# A nanobody against a Penicillium RNase III domain-containing protein

The target is an RNase III domain-containing protein from Penicillium.

Target sequence: MVRQLSLSSEEEVALAQIAGYRFKNKKLLEIAIQSRGSNFLWQGNERLSVLGQTTLTMCIELIGCATGQYKVEMDASRKELASRERLIQLGRNLGLAKFIRLGNSCPGTVAPGQMLSAVQALIAAIYLDSSMDIQQIMHVLNHMGLISGTYDQVLRYVE

Starting nanobody, numbered sequentially along the chain: QVQLVESGGGLVQAGGSLRLACIASGRVSDIYLMAWFRQAPGKEREFVAAITWSGGDTYYGESVKGRFTISRDNAKNTVYLQMNRLKPEDTAVYFCAATVNFFGRLRDPEDYDFWGQGTQVTVSS

Structure prediction before any mutation:
């Protein structure tokens, strides 16, 4: 039983609007917004954050291929779009700070690393909740302002 | 929504140096890349150098690698091109360019959204 995480209906609606996605399995969302330090979730969102960074970079690279970038441009785009600094700033601009659960021994403002992990974990949680639907996650990333490319560009590339 | 103004061009003897500057104004927070291109008479526009606005990563054309250095001062919204050991072959109009597009090709002038009017660099033998 996960006791340190509780989302109100208002919070669920707000997060769905931020992401442009409504969770089927709310437990994934609850894990994604939980920082490390919980007595019941030792890693908090850390596993999801690793997956989320990979998911984001895969989507960036798919668009790079579809738009005709070479390796050097794809490397540059990934480095910039998925940078720590950009992801933190985007998470703050989206208003994610008020949803992030901090550990019992560490109440206060959301640290940059906690914001980064939450953004990454949210991406992974949506990807998993959508049954790894690449079209859905690319739509979400576009909605959140993380990428500007679309799934349709990727489809035209492979046709 | 981004305006670019170059300066620093002129006449210089072979082996000499020049420093170009490009000042960006307008919606500069959206810029991903700033670059220098050059166009010699009768030739196509050639990629010289590029720099990522936030990260400061640099890229160079093969003909200028090791001689030219691109740098930025984000506080002044300015990109510089330090040109050392200049050759007559470097004679061209040098253009500053910028893009907000993360999915273009950094060496391709068609993928840059904003352009300066150019500054002449002439290298005499």
């Amino acid at each position: 039983m996960v006791r340190q995480l509780s989302l109100s209906s208002e919070e669920e609606v707000a997060l769905a609007q931020i992401a442009g996605y409504r969770f089927k399995n709310k437990k994934l969302l609850e894990i994604a917004i939980q920082s490390r330090g919980s007595n019941f979730l030792w890693q908090g969102n850390e596993r999801l954050s690793v997956l989320g960074q990979t998911t984001l970079t895969m989507c960036i690279e798919l668009i790079g291929c579809a738009t005709g970038q070479y390796k050097v441009e794809m490397d540059a785009s990934r480095k910039e779009l998925a940078s720590r600094e950009r992801l933190i700033q985007l998470g703050r601009n989206l208003g994610l700070a008020k949803f992030i659960r901090l550990g019992n021994s560490c109440p206060g403002t959301v640290a940059p690393g906690q914001m980064l992990s939450a953004v990454q974990a949210l991406i992974a949680a949506i990807y998993l909740d959508s049954s790894m639907d690449i079209q859905q996650i690319m739509h979400v990333l576009n909605h959140m302002g993380l990428i500007s490319g679309t799934y349709d560009q990727v489809l035209r590339y492979v046709e | 929504q981004v305006q670019l103004v170059e300066s620093g061009g002129g006449l210089v003897q072979a082996g000499g140096s020049l420093r170009l500057a490009c000042i960006a104004s307008g919606r500069v927070s959206d810029i991903y890349l700033m670059a220098w291109f050059r166009q010699a008479p009768g030739k196509e526009r050639e990629f010289v150098a590029a720099i990522t606005w936030s990260g400061g990563d640099t890229y160079y054309g093969e003909s200028v690698k090791g001689r030219f250095t691109i740098s930025r001062d984000n506080a002044k919204n300015t990109v510089y091109l330090q040109m050392n050991r200049l050759k007559p072959e470097d004679t061209a109009v040098y253009f500053c360019a910028a893009t907000v597009n993360f999915f273009g090709r950094l060496r391709d002038p068609e993928d840059y959204d904003f352009w300066g009017q150019g500054t002449q660099v002439t290298v005499s033998s």

All structures and effects on binding described here are computed by a model, and none is measured in a laboratory.

## CDR2 and CDR3 at the target surface

The first candidate is D57S/F103L. The binder's D57 forms a salt bridge with target K79, while F103 lies against target I60, I63, T67 and L81. The pair comes out behind the starting design in the prediction, with no reliable placement on the target. Losing the charge and shrinking the hydrophobic side chain could each be responsible.

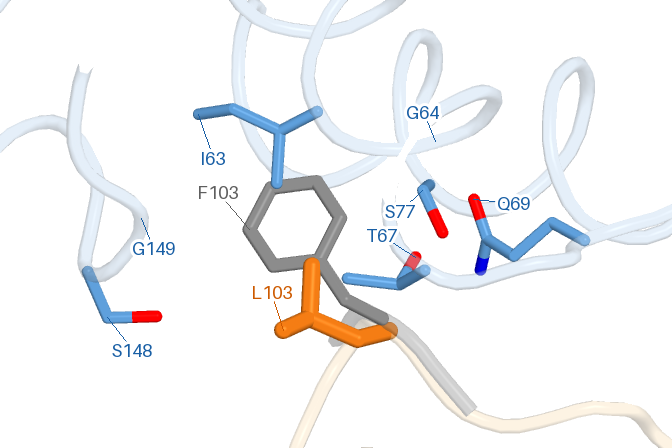
F103L overlaid on the earlier pose near target I63, T67 and S77, with the old side chain gray, the new one orange and target residues blue. In every panel, a dashed line is a polar contact in that particular model; the description keeps to bonds found in a majority of the models.

T52A/R107G trims two binder residues that only graze the target, at E80 and E73 respectively. The predicted loss is large, and the binding mode becomes uncertain. Such faint contacts hardly explain this, though either side chain might support its own loop.

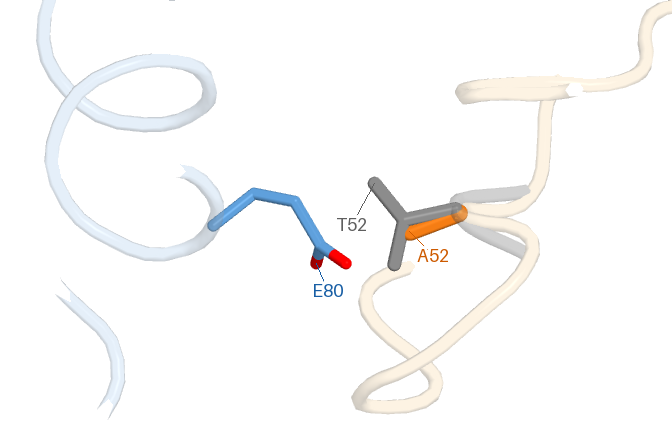
T52A beside target E80, overlaid on the earlier pose.

D57Y/G104H replaces the partner of target K79 and a glycine whose backbone hydrogen-bonds to target Q69. The calculation disfavors it and settles on no clear pose. Tyrosine cannot supply the negative charge, and histidine's ring may fit poorly at 104.

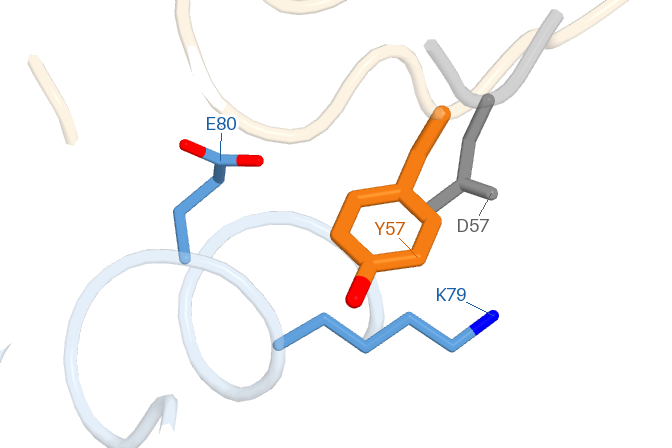
D57Y with target K79 and E80.

F102P/F103Y alters neighboring rings in CDR3. F102 rests on target E80 and L81 and makes backbone hydrogen bonds to target Q69 and S77, while F103 covers the patch around target I60. This candidate comes out far behind in the prediction, without a dependable pose. Proline restricts the backbone and removes its NH donor, and tyrosine brings a hydroxyl to a largely nonpolar surface. Either could be costly.

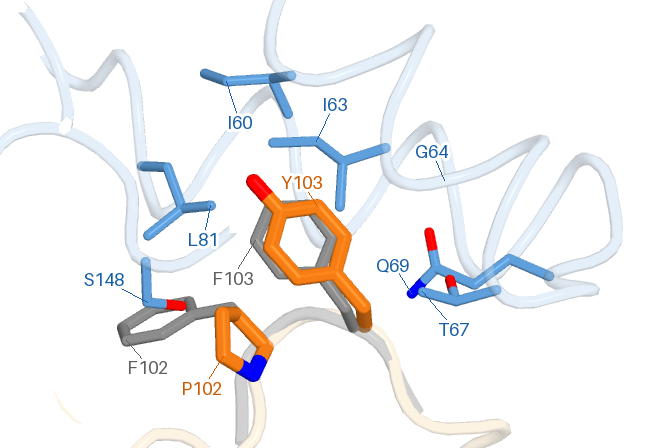
F102P/F103Y among target I60, I63, T67, Q69 and L81.

## The flanks near target E80 and Y70

Y32L/D57L/R105H touches all three binding loops. Besides D57's salt bridge, it involves Y32, which leans on target E80 and hydrogen-bonds to the backbone of target S77, and R105, which lies against target Y70. A large predicted loss follows, with no trustworthy complex. Several polar groups disappear together, so their roles cannot be separated.

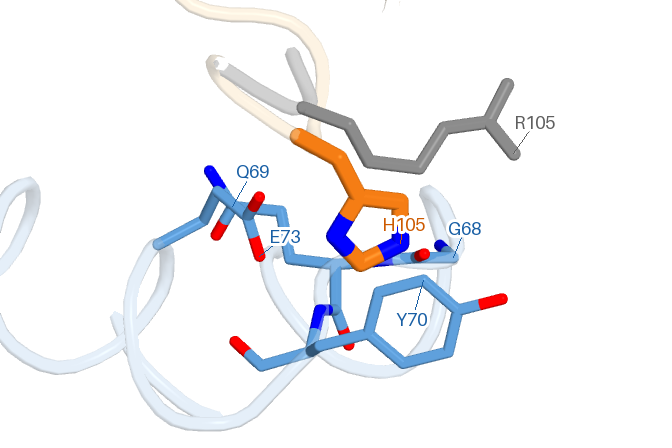
R105H overlaid on the earlier pose near target G68, Q69, Y70 and E73.

D57Q/R105V again replaces the residues facing target K79 and Y70, this time keeping Y32. It is strongly disfavored by the calculation, and its position is unresolved. Glutamine is polar but uncharged, and valine lacks arginine's reach and charge, so polarity at 57 does not appear sufficient to rescue the pair.

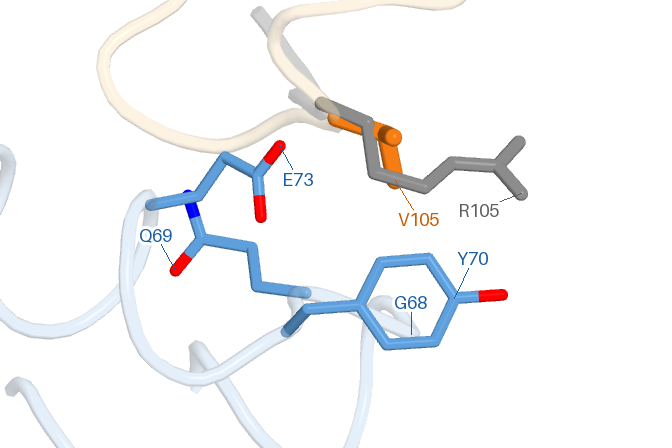
R105V overlaid on the earlier pose beside target Q69, Y70 and E73.

## CDR3 along target Q69 to L81

In G55N/G104I/L106F, the binder's G55 starts out brushing target E80, G104 bonds to target Q69 through its backbone, and L106 both rests on target E73 and makes a backbone hydrogen bond to it. The candidate comes out ahead in the prediction and becomes the best design so far.

I104 and F106 preserve those contacts, N55 grazes target K79 and E80, and F103 now also reaches target Q69 and S77. The Y32–S77 and F102–Q69 hydrogen bonds disappear, as does D57's close packing on K79, although that salt bridge survives. Isoleucine may stiffen the loop and phenylalanine may cover E73 better, but no swap can be credited individually.

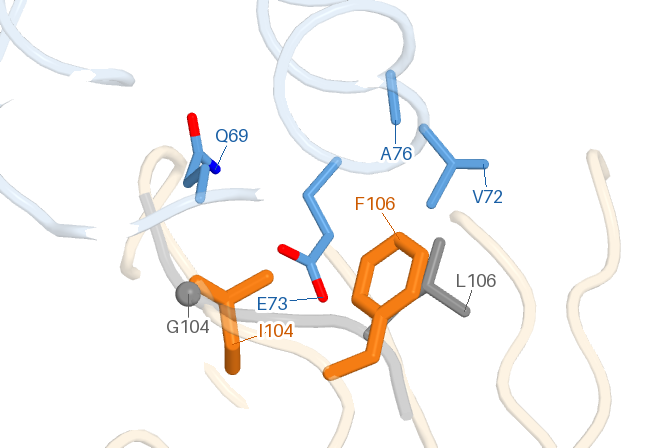
G104I/L106F with target Q69, V72, E73 and A76.

V100T/F102V builds on that design. V100 has no persistent target contact, while F102 still sits on target E80 and L81 with a backbone bond to target S77. The result is a predicted gain, and both swaps are carried forward. V102 keeps these contacts and also nestles against S77, while T100 stays off the target. A compact side chain that leaves the backbone free to bond may suit 102, though T100 could contribute indirectly.

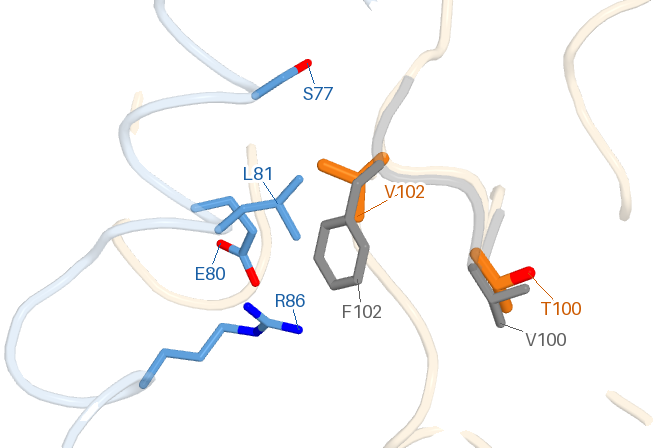
V100T/F102V with target S77, E80, L81 and R86.

D57V/I104F changes the binder residues bonded to target K79 and Q69. It falls far behind the best design so far in the prediction. The nanobody docks differently, with V57 against target T150, and F104 against target H139 with a backbone bond to target Q136. Losing the salt bridge or putting a ring at 104 may undermine the original pose, so new contacts need not mean progress.

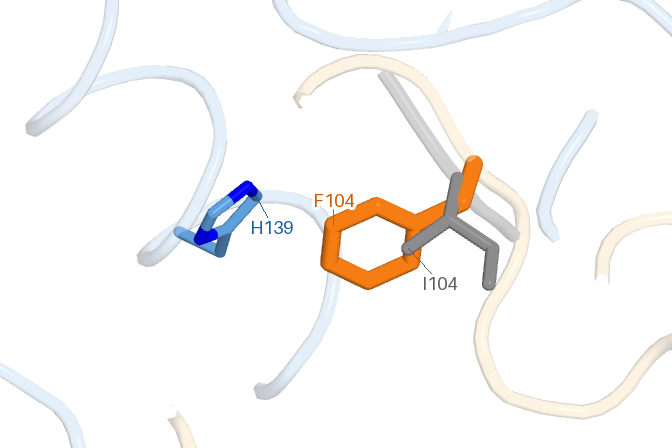
I104F near target H139, with the two binders superimposed.

N101T/V102W/F106L changes N101, which has no lasting target contact, V102 against target S77, E80 and L81, and F106 on target E73. The calculation heavily disfavors it and cannot place it with confidence. Tryptophan may be too bulky where valine fits, and the return to leucine may give up useful coverage of E73.

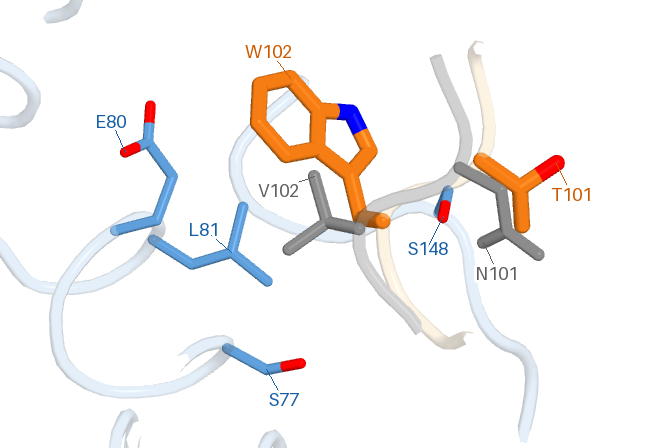
N101T/V102W with target S77, E80, L81 and S148.

## CDR1, CDR2 and the rim of the interface

V28T/T58A swaps two binder residues that make no sustained contact with the target. It is favored by the calculation and becomes the best design so far. Neither new residue makes such a contact either, so the interface does not explain the gain. An effect on loop shape is possible.

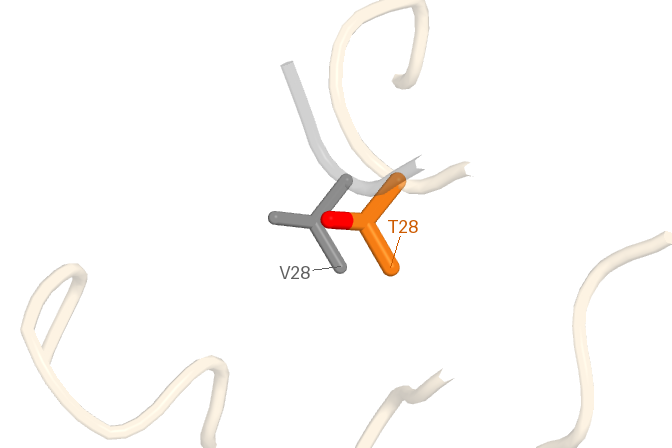
V28T, with no target residue close enough to be drawn.

Y32R/Y59G/R105L replaces binder side chains lying on target E80, V72 and G68, the last being R105's contact at this stage. The prediction shows a large loss and no convincing pose. Arginine might seem a natural partner for E80, but any benefit may be outweighed by removing two aromatic surfaces and R105.

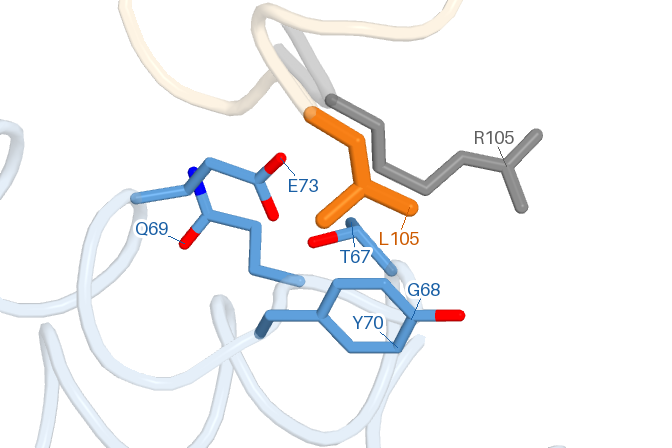
R105L overlaid on the earlier pose near target T67, G68, Y70 and E73.

S54H/D57Q changes the binder's hydrogen bond partner for target E80 and its salt bridge partner for target K79. The pair comes out well behind in the prediction. The nanobody adopts another pose, where H54 has no consistent contact and Q57 meets target T150. The small hydroxyl and the carboxylate probably help hold CDR2 in place.

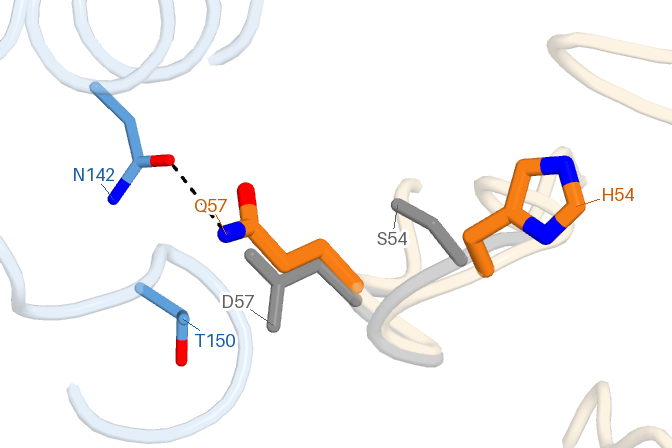
S54H/D57Q near target N142 and T150, with the two binders superimposed.

## CDR3 beside target G68 and E73

R105Y/R107Y replaces one arginine resting on target G68 and another skimming target Y70 and E73. The predicted loss is large, leaving the pose undetermined. Neither arginine shows a salt bridge, but their positive charge may still suit the surroundings of acidic E73.

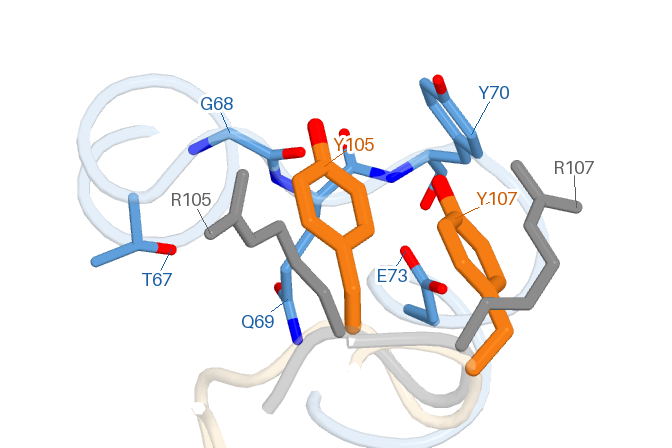
R105Y/R107Y overlaid on the earlier pose near target G68, Y70 and E73.

Y32K/R105L/F106Y alters the binder's contacts with target E80, G68 and E73. It is sharply disfavored by the calculation, which finds no credible placement. Like the other swaps at 32, lysine removes the ring. The added hydroxyl at 106 is hard to judge because R105 is lost too.

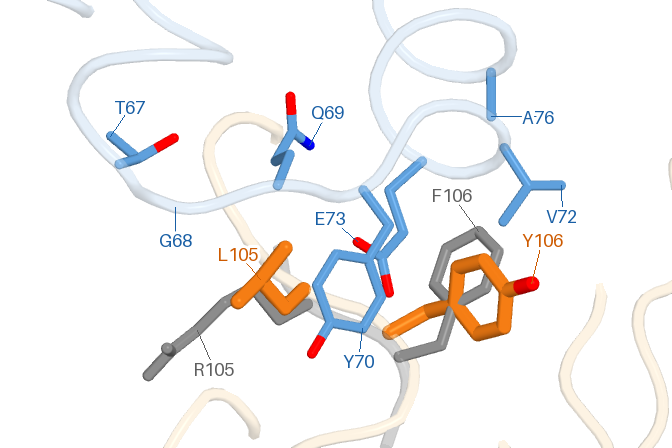
R105L/F106Y overlaid on the earlier pose near target G68, Y70, V72 and E73.

F103L/R105G/F106L shrinks three CDR3 residues: F103 on the patch around target I60 and L81, R105 on target G68, and F106 on target E73. It lands far behind in the prediction, with no well-defined pose. Smaller side chains probably cover less of the target, and glycine may loosen the loop.

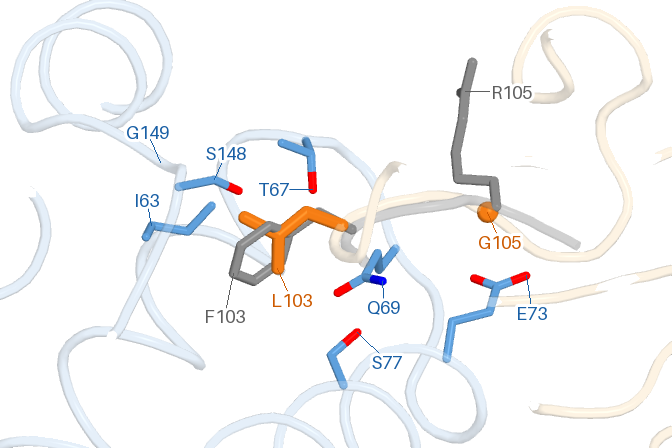
F103L/R105G overlaid on the earlier pose near target I63, T67, Q69, E73 and S77.

## What this target wants from a binder

The best design overall carries V28T/G55N/T58A/V100T/F102V/G104I/L106F. It comes out far ahead of the start in the prediction, with a modelled interface of moderate confidence.

Its sequence: QVQLVESGGGLVQAGGSLRLACIASGRTSDIYLMAWFRQAPGKEREFVAAITWSNGDAYYGESVKGRFTISRDNAKNTVYLQMNRLKPEDTAVYFCAATTNVFIRFRDPEDYDFWGQGTQVTVSS

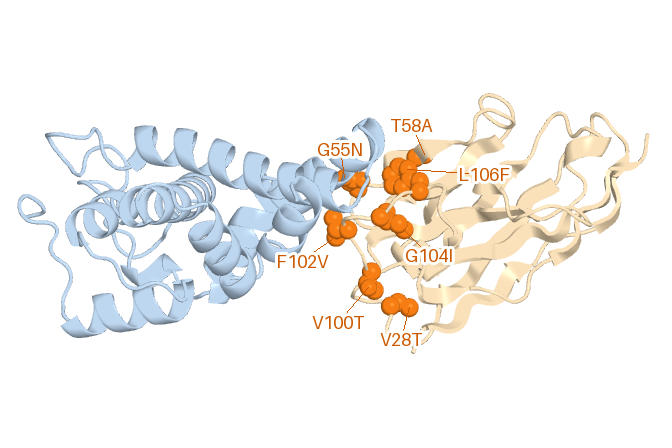
The whole final complex, with the target pale blue, the binder pale orange and side chains that differ from the start as orange spheres.

Every candidate combines swaps, so preferences at single positions are inferences. The predictions favor a CDR3 centered on phenylalanine at 103, against target I60, I63, T67, Q69, S77 and L81. Around it, they favor compact valine at 102, branched isoleucine at 104 and phenylalanine at 106, whose backbones hydrogen-bond to target S77, Q69 and E73 respectively.

At the edges, the predictions favor keeping the binder's acidic D57 opposite target K79, small polar S54 and aromatic Y32 at target E80, aromatic Y59 on target V72, and long, basic R105 by target G68. They disfavor every tested combination that replaces any of these, F103, or the lightly contacting R107. Combinations with proline or tryptophan at 102, or a ring at 104, also bring predicted losses.